The target is a CheW-like domain-containing protein from an unclassified Clostridium, and the sequence used here may be just one domain of it. Its binding site combines a loop, a largely hydrophobic patch of strands and part of a nearby helix.

Target sequence: MNREKEGCRMEIETARELLCFSSDGAYYAVDFLDIVEICIHIRLQFVPRQPEHFCGVFYYKGMIVPVVRLGGRREEMPDGNATVLVVKGKPDLFGILLPGSPWMESVEEKHLAKDHSGAVIPERWAAKGIYWKHDRMICLLDIDRSKEMLSADVRI

Starting minibinder, 66 residues: MNKEKTYVRKDKNGELLFRFVKLDENGEIIDEITLTLEELVSVYTSFQSVEDLFEVLSEAEIEEEE

A model of the two together, with the target as the first chain:
């Protein structure tokens, strides 16, 4: 029997570059392909009547960008020194407030564990799965799904 | 003790501008932003705050500064 399958060069190894950060004792990541820019030293400005996960707004290249946090608890924000991860969603970009210094990880796409039912995922956020890296469980966020979930919270 | 105020005015081209002001207990402005109607709608509808958008629009006080 010889029409063996293409013996595959070990499946094409597709690297995924992740921006990782910690929040409330858990680890999260955003795919670099979903990232527009990391903005530092940002002063967020308030708008009234925003939900608890909303941190404020800022102007990014002439556009008003709303910024959210992952956690449900309000934390003191550095005055004029926020780090905001702007993620794609044209024309409605949004920002994620980074609570500390992020770091980069390179992972293999095939190593994503899609069963993430045991991961700690913040309310109104969705995950694509988890990666294990350096003995850390890193939850890869699903930006598109999370935007939908964050946008759906208008009912009482 | 901080207070929030919402004002609306027209600019020189007739476009609506919404001004949000946060005041401390002494009446001093500690935060302020002005948005066009388009920007206001964009912010509030991004995260399903449509009810809050209507309340903001209904509570805006006319500001007669030119």
């Amino acid at each position: 029997m010889n029409r063996e399958k293409e013996g595959c060069r070990m499946e094409i190894e597709t690297a995924r570059e992740l921006l990782c950060f910690s929040s409330d004792g858990a680890y999260y990541a955003v795919d670099f392909l979903d990232i527009v820019e990391i903005c530092i030293h940002i002063r967020l400005q308030f708008v009234p009547r925003q939900p608890e996960h909303f941190c404020g707004v800022f102007y990014y290249k002439g556009m008003i960008v709303p910024v959210v946090r992952l956690g449900g608890r309000r934390e003191e924000m550095p005055d004029g020194n926020a780090t905001v991860l702007v993620v794609k969603g044209k024309p409605d970009l949004f920002g994620i407030l980074l609570p500390g210094s992020p770091w980069m990880e390179s992972v293999e796409e095939k190593h994503l564990a899609k069963d993430h039912s045991g991961a700690v995922i913040p309310e109104r956020w969705a995950a694509k799965g988890i990666y294990w890296k350096h003995d850390r469980m890193i939850c890869l966020l699903d930006i598109d799904r999370s935007k939908e979930m964050l946008s759906a919270d208008v009912r009482i | 003790m901080n207070k929030e105020k919402t004002y609306v005015r027209k600019d020189k081209n007739g476009e609506l501008l919404f001004r949000f002001v946060k005041l401390d207990e002494n009446g001093e402005i500690i935060d302020e932003i002005t948005l066009t109607l388009e920007e206001l709608v964009s912010v509030y509808t991004s995260f399903q705050s449509v009810e809050d958008l209507f309340e903001v629009l209904s509570e805006a006080e006319i500001e007669e500064e030119e």

All structures and effects on binding described here came from a prediction model, not from laboratory experiments.

In the starting design, the binder's third strand formed backbone hydrogen bonds with target R43, Q45 and Y59. Its first helix lay over the hydrophobic patch, and acidic residues on its second helix met target R49. Each variant was made from the best design so far and compared with it.

The first variant changed I to Q at position 30, D to L at 31 and F to M at 47. Computed binding went down sharply. Binder I30 and D31 had hydrogen bonded to target R43 and F46, while binder F47 had rested against target F54, P66, V68, F94 and L150. The variant could not be placed on the target with confidence, so its contacts offered no explanation.

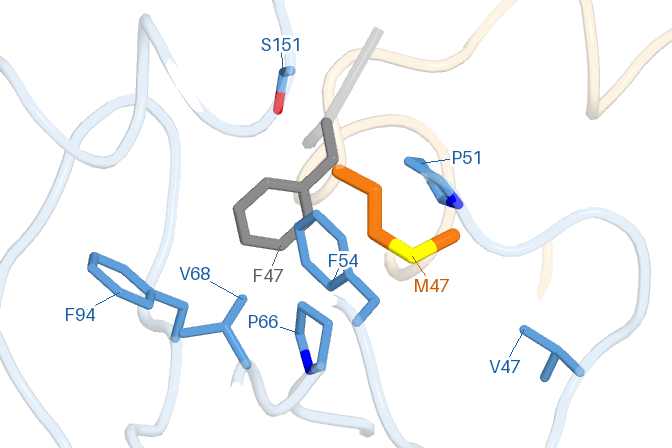
F to M at binder position 47 near target F54, P66, V68 and F94, with the old side chain gray, the new one orange and target residues blue. Each close-up shows one of several predicted models, with close polar atoms joined by dashes; the text goes by what most predictions agree on, which may be fewer bonds.

Next came K to L at position 22, D to S at 31 and V to T at 56. Predicted affinity increased, making this the best design so far. Binder L22 lay against target F46, as the lysine had. S31 kept the hydrogen bond to the backbone of target F46 and added one to Q45, while T56 hydrogen bonded to target R49, which valine had only grazed. The small hydroxyl side chains may have suited these polar partners, though no substitution was tested alone.

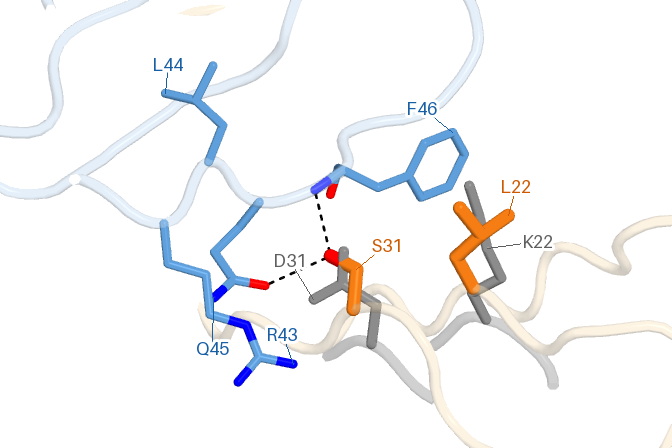
D to S at position 31 and K to L at 22, beside target Q45 and F46.

Changing E to I at position 4, I to W at 33 and S to I at 46 was predicted to be highly damaging. All the new side chains found hydrophobic partners, with binder W33 reaching target V57 and I64. However, binder S31, E32 and T34 lost hydrogen bonds to target F46, Q45 and Y59, and position 46 lost its bond to target S151. The bulky tryptophan may have pried the third strand away from the target.

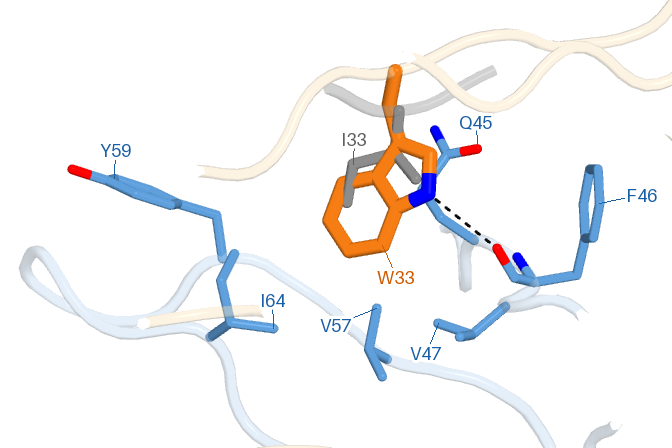
I to W at position 33, among target Q45, F46, V57 and I64.

A variant with E to A at position 4 and F to I at 47 ranked far worse. Binder A4 still touched target F46. In the first helix, though, F47 had spanned target P66, V68, F94, K147 and L150, whereas isoleucine met only target F54. A shorter, branched side chain probably could not cover the patch as the ring had.

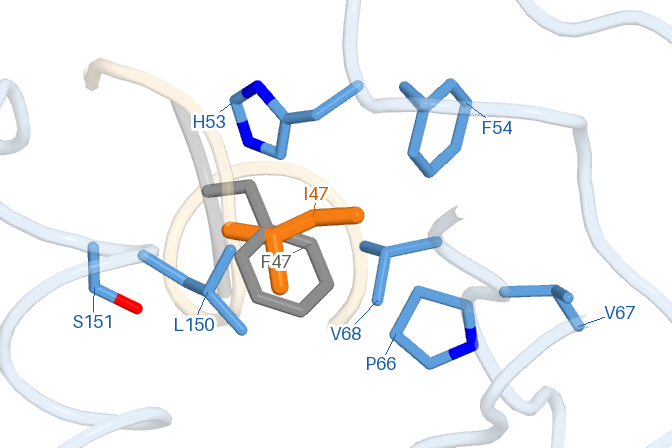
F to I at position 47, with target F54, P66, V68 and L150.

With T to Y at position 6, S to T at 31 and Y to F at 44, predicted affinity decreased steeply. Binder Y6 gained packing against target F46 and P48, but T31 no longer hydrogen bonded to target Q45. Binder F44 stayed against target V47 yet lacked the hydroxyl to bond with the backbone of P48. The added packing apparently did not make up for these polar losses.

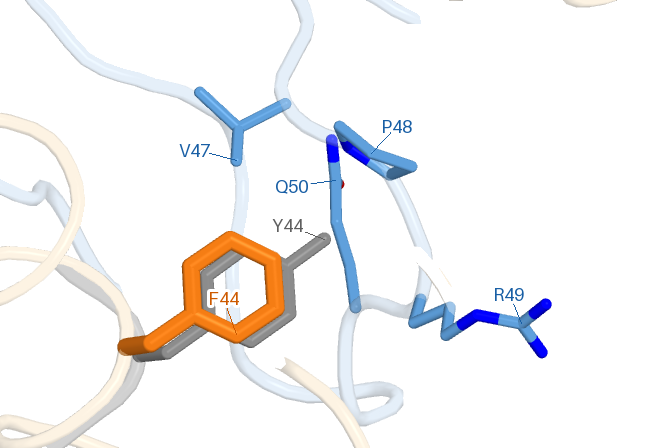
Y to F at position 44, next to target V47 and P48.

The next variant combined F to V at position 20, E to Q at 39 and Y to F at 44. It was predicted to be very harmful. Binder V20 still touched the target loop, but Q39 kept only its contact with target I64, giving up glutamate's hydrogen bond and packing with Y59. The bond from position 44 to target P48 vanished again, suggesting that the tyrosine hydroxyl mattered, although other substitutions accompanied its removal both times.

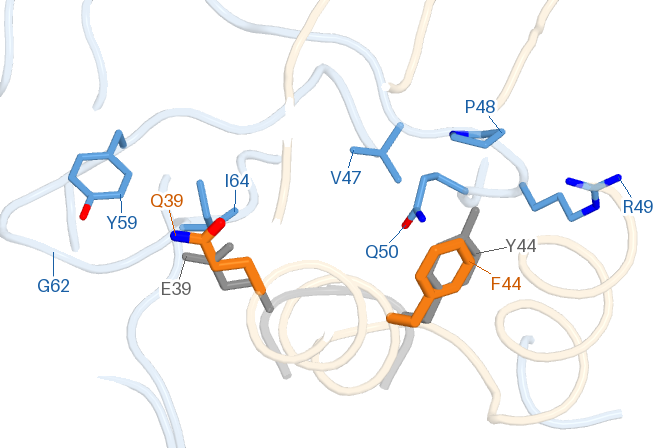
Y to F at position 44 and E to Q at 39, with target V47, P48, Y59 and I64.

After V to I at position 21, F to Q at 47 and E to S at 55, computed binding went down. Binder position 21 only brushed target F46 in either form. Q47 touched target F54 and P66 but lost V68, F94, K147 and L150, plausibly because a polar amide suited this greasy surface poorly. S55 remained against target R49, while binder D52 and T56 lost their contacts with that arginine.

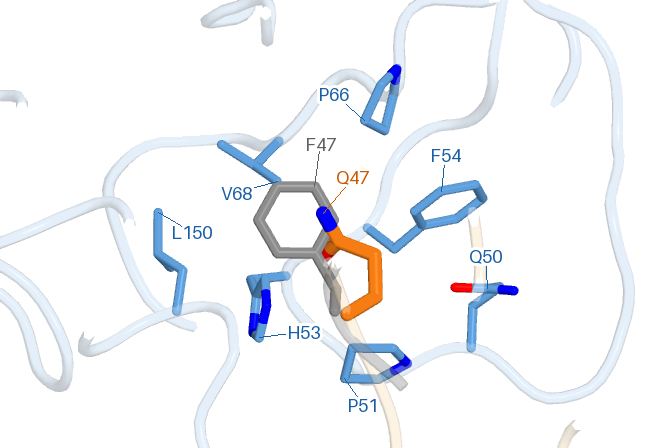
F to Q at position 47, near target F54, P66, V68 and L150.

Two substitutions in the third strand, I to L at position 30 and E to L at 32, ranked worse. Binder L30 leaned on target M77 and no longer made the backbone hydrogen bond to R43, while L32 preserved the one to target Q45. Binder D52 also lost touch with target R49. A small shift of the strand's edge might account for the decline.

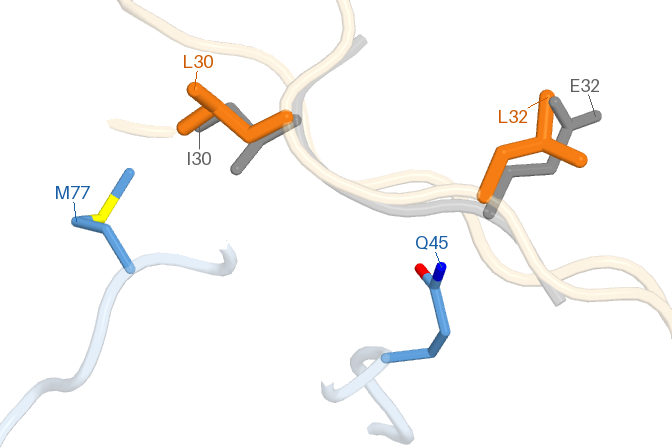
I to L at position 30 and E to L at 32, with target Q45 and M77.

The combination of V to I at position 21, L to I at 22 and E to K at 59 was predicted to be tolerated, ranking about level, and was not carried forward. Binder I21 had no lasting target contact, and I22 took over leucine's place against target F46. K59 replaced a salt bridge to target R49 with a nearby like charge. That this cost so little suggests the salt bridge was dispensable.

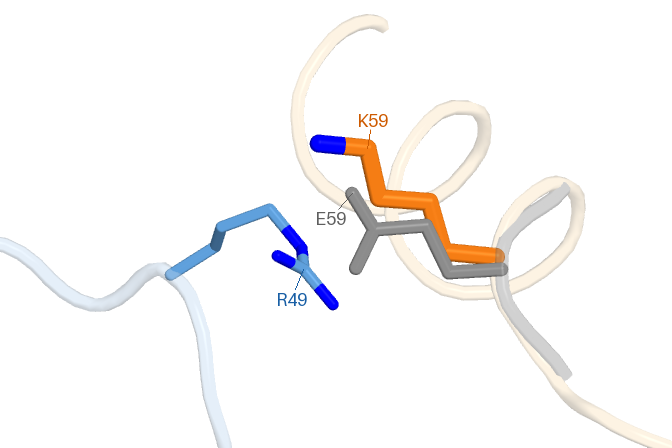
E to K at position 59, beside target R49.

Then came F to N at position 20, S to F at 46 and Q to N at 48. These were predicted to be advantageous and gave the new best design so far. Binder F46 kept the backbone hydrogen bond to target S151 and laid its ring against P66, F94 and K147, while neighboring F47 now extended toward target Q50 and P51. The other substitutions shed contacts: N20 kept target P48 but lost V47, and N48 gave up hydrogen bonds to target R49 and Q50. The added ring on the hydrophobic patch was therefore the likeliest source of the gain.

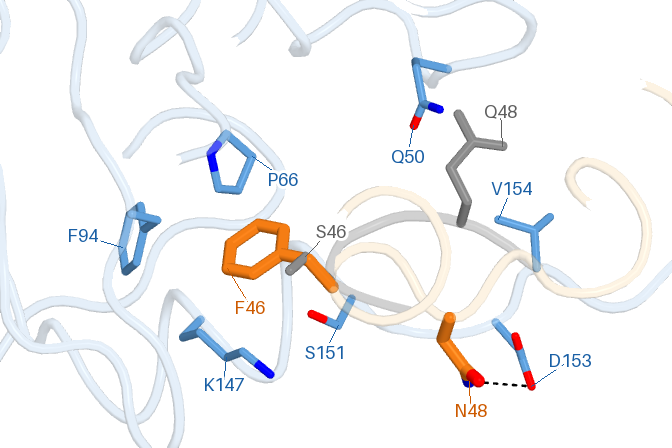
S to F at position 46 and Q to N at 48, with target Q50, P66, F94, K147 and S151.

Substituting F to I at position 47 and E to Y at 55 sent computed binding far down. Binder I47 held on to target P51 and F54 but lost Q50, P66 and V68. Y55 lay against target R49 without the salt bridge that glutamate made in the parent design, and binder Y44 and T56 also lost contacts. Even with a phenylalanine next door, isoleucine seemed a poor stand-in for the ring at 47.

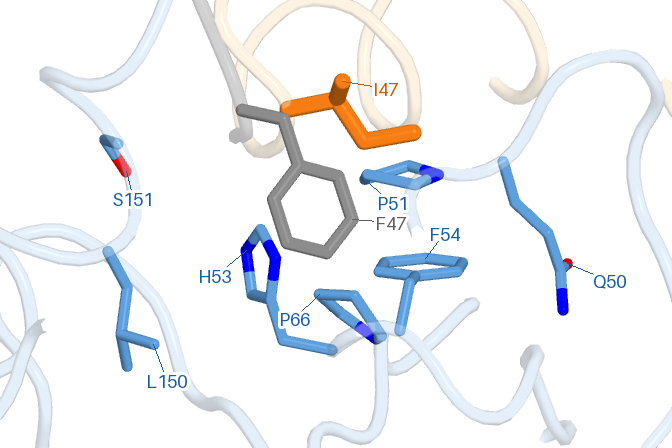
F to I at position 47, near target Q50, P51, F54 and P66.

Another variant carried E to S at position 4, I to L at 30 and I to D at 33. Predicted affinity decreased greatly. Binder S4 kept target F46 but lost P48, and position 30 had no stable contact before or after. D33 formed a salt bridge with target R43, but it left Y59, and binder S31 and E32 lost their hydrogen bonds to target Q45. The new charge pair may have pulled the strand out of place.

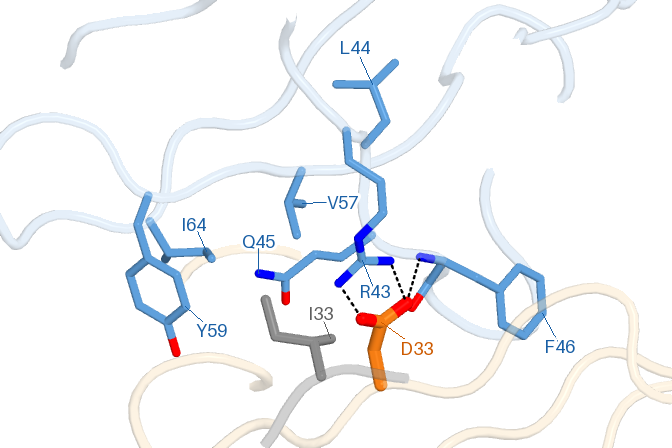
I to D at position 33, with target R43, Q45 and Y59.

M to G at position 1, together with E to S at 4 and I to D at 33, also ranked far worse. Binder position 1 stayed clear of the target, and S4 again touched only target F46. D33 once more paired with target R43, and this time the bond from binder S31 to the backbone of target F46 disappeared along with those to Q45. Suspicion fell on the two substitutions shared with the previous variant.

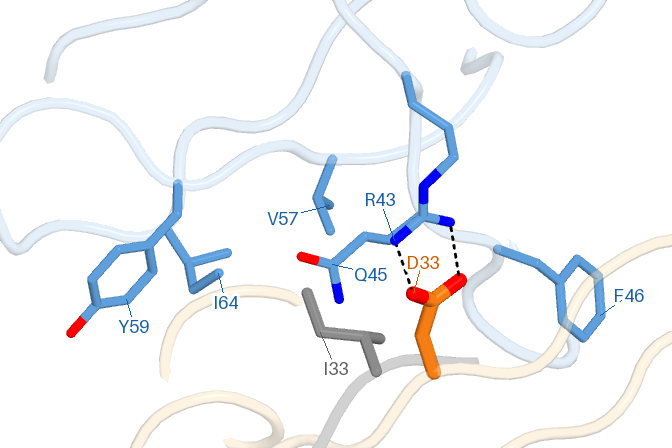
I to D at position 33, among target R43, Q45, F46 and Y59.

Pairing E to S at position 4 with F to E at 54 was predicted to be helpful, and this became the best design so far. Binder S4 lost target P48 as before, and position 54, in the second helix, had no regular target contact either way. A salt bridge appeared between binder D52 and target R155, but the contacts did not clearly explain the gain. The result did point to D33, rather than S4, as the likely problem in the preceding two variants.

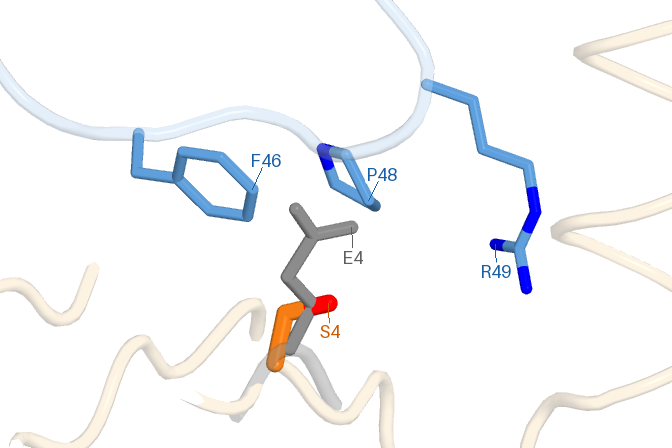
E to S at position 4, near target F46 and P48.

With I to Y at position 33, F to D at 46 and D to M at 52, computed binding went down a long way. Binder Y33 reached target V57 and I64, but as with tryptophan, E32 lost its backbone bond to target Q45. Binder D46 gave up the packing against target P66, F94 and K147 and put a negative charge near target D92. M52 could not keep the salt bridge to target R155. Any of these changes could have contributed.

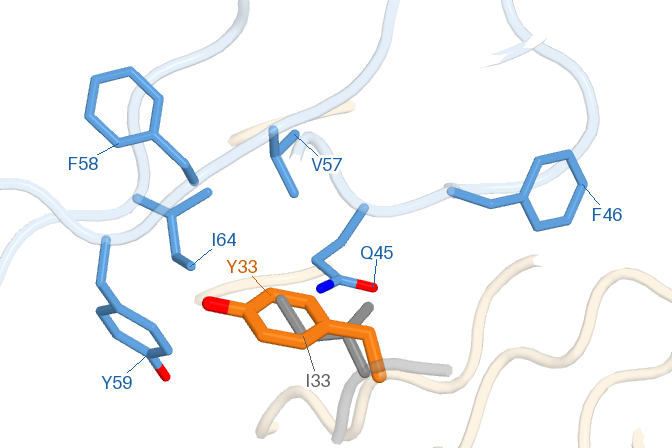
I to Y at position 33, with target Q45, V57, Y59 and I64.

Changing E to D at position 32, V to P at 50 and D to A at 52 increased predicted affinity, and all three were kept. Binder D32 retained the backbone hydrogen bond to target Q45, and position 50 remained off the interface. A52 lost the salt bridge to target R155 and scarcely reached R49, so the contacts did not account for the improvement. Proline near the start of the second helix and helix-friendly alanine may have steadied the binder's own fold.

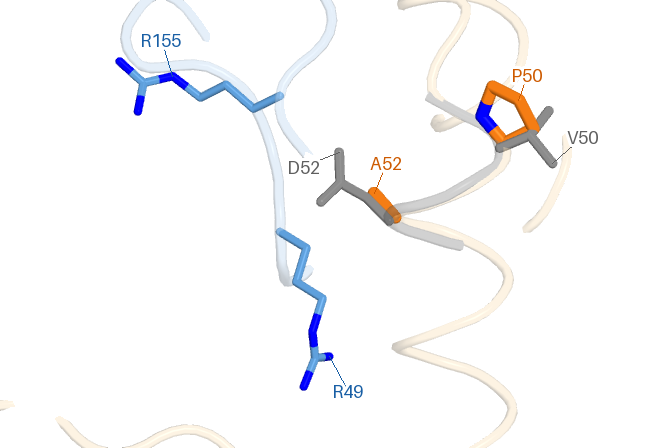
D to A at position 52 and V to P at 50, with target R49 and R155.

That last variant was the best overall, ranking far better than the start, with a confidently predicted interface. It carried S4, N20, L22, S31, D32, F46, N48, P50, A52, E54 and T56.

Final sequence: MNKSKTYVRKDKNGELLFRNVLLDENGEIISDITLTLEELVSVYTFFNSPEALEETLSEAEIEEEE

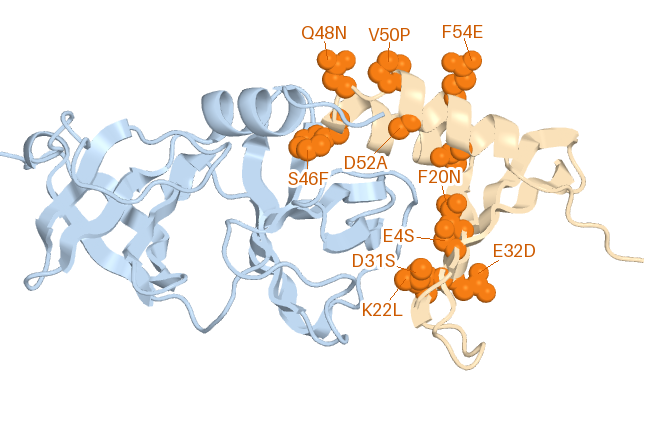
The final complex, with the target pale blue, the binder pale orange and side chains that differ from the start shown as orange spheres.

For this target, the predictions favor phenylalanines at binder positions 46 and 47, covering the surface around target F54, P66, V68 and F94, with V43 and L35 adding hydrophobic contacts alongside. Every variant that replaced F47 ranked worse, as did the one placing an acid at 46 near target D92, though each had other substitutions too.

They also favor a third strand that keeps its hydrogen bonds to target Q45 and F46, with a small serine at 31 and a medium-sized hydrophobic isoleucine at 33. Bulky aromatics or aspartate at 33 are best avoided, since their new contacts came with lost strand bonds. Binder Y44 and E39 appear worth keeping for their hydrogen bonds to the backbone of target P48 and to Y59, and L22 supplies a nonpolar partner for target F46. Around target R49, the favored design uses T56, E55 and E59, but individual salt bridges from positions 52 and 59 looked expendable. Overall, the predictions favor covering the hydrophobic patch while leaving the surrounding hydrogen bonds intact.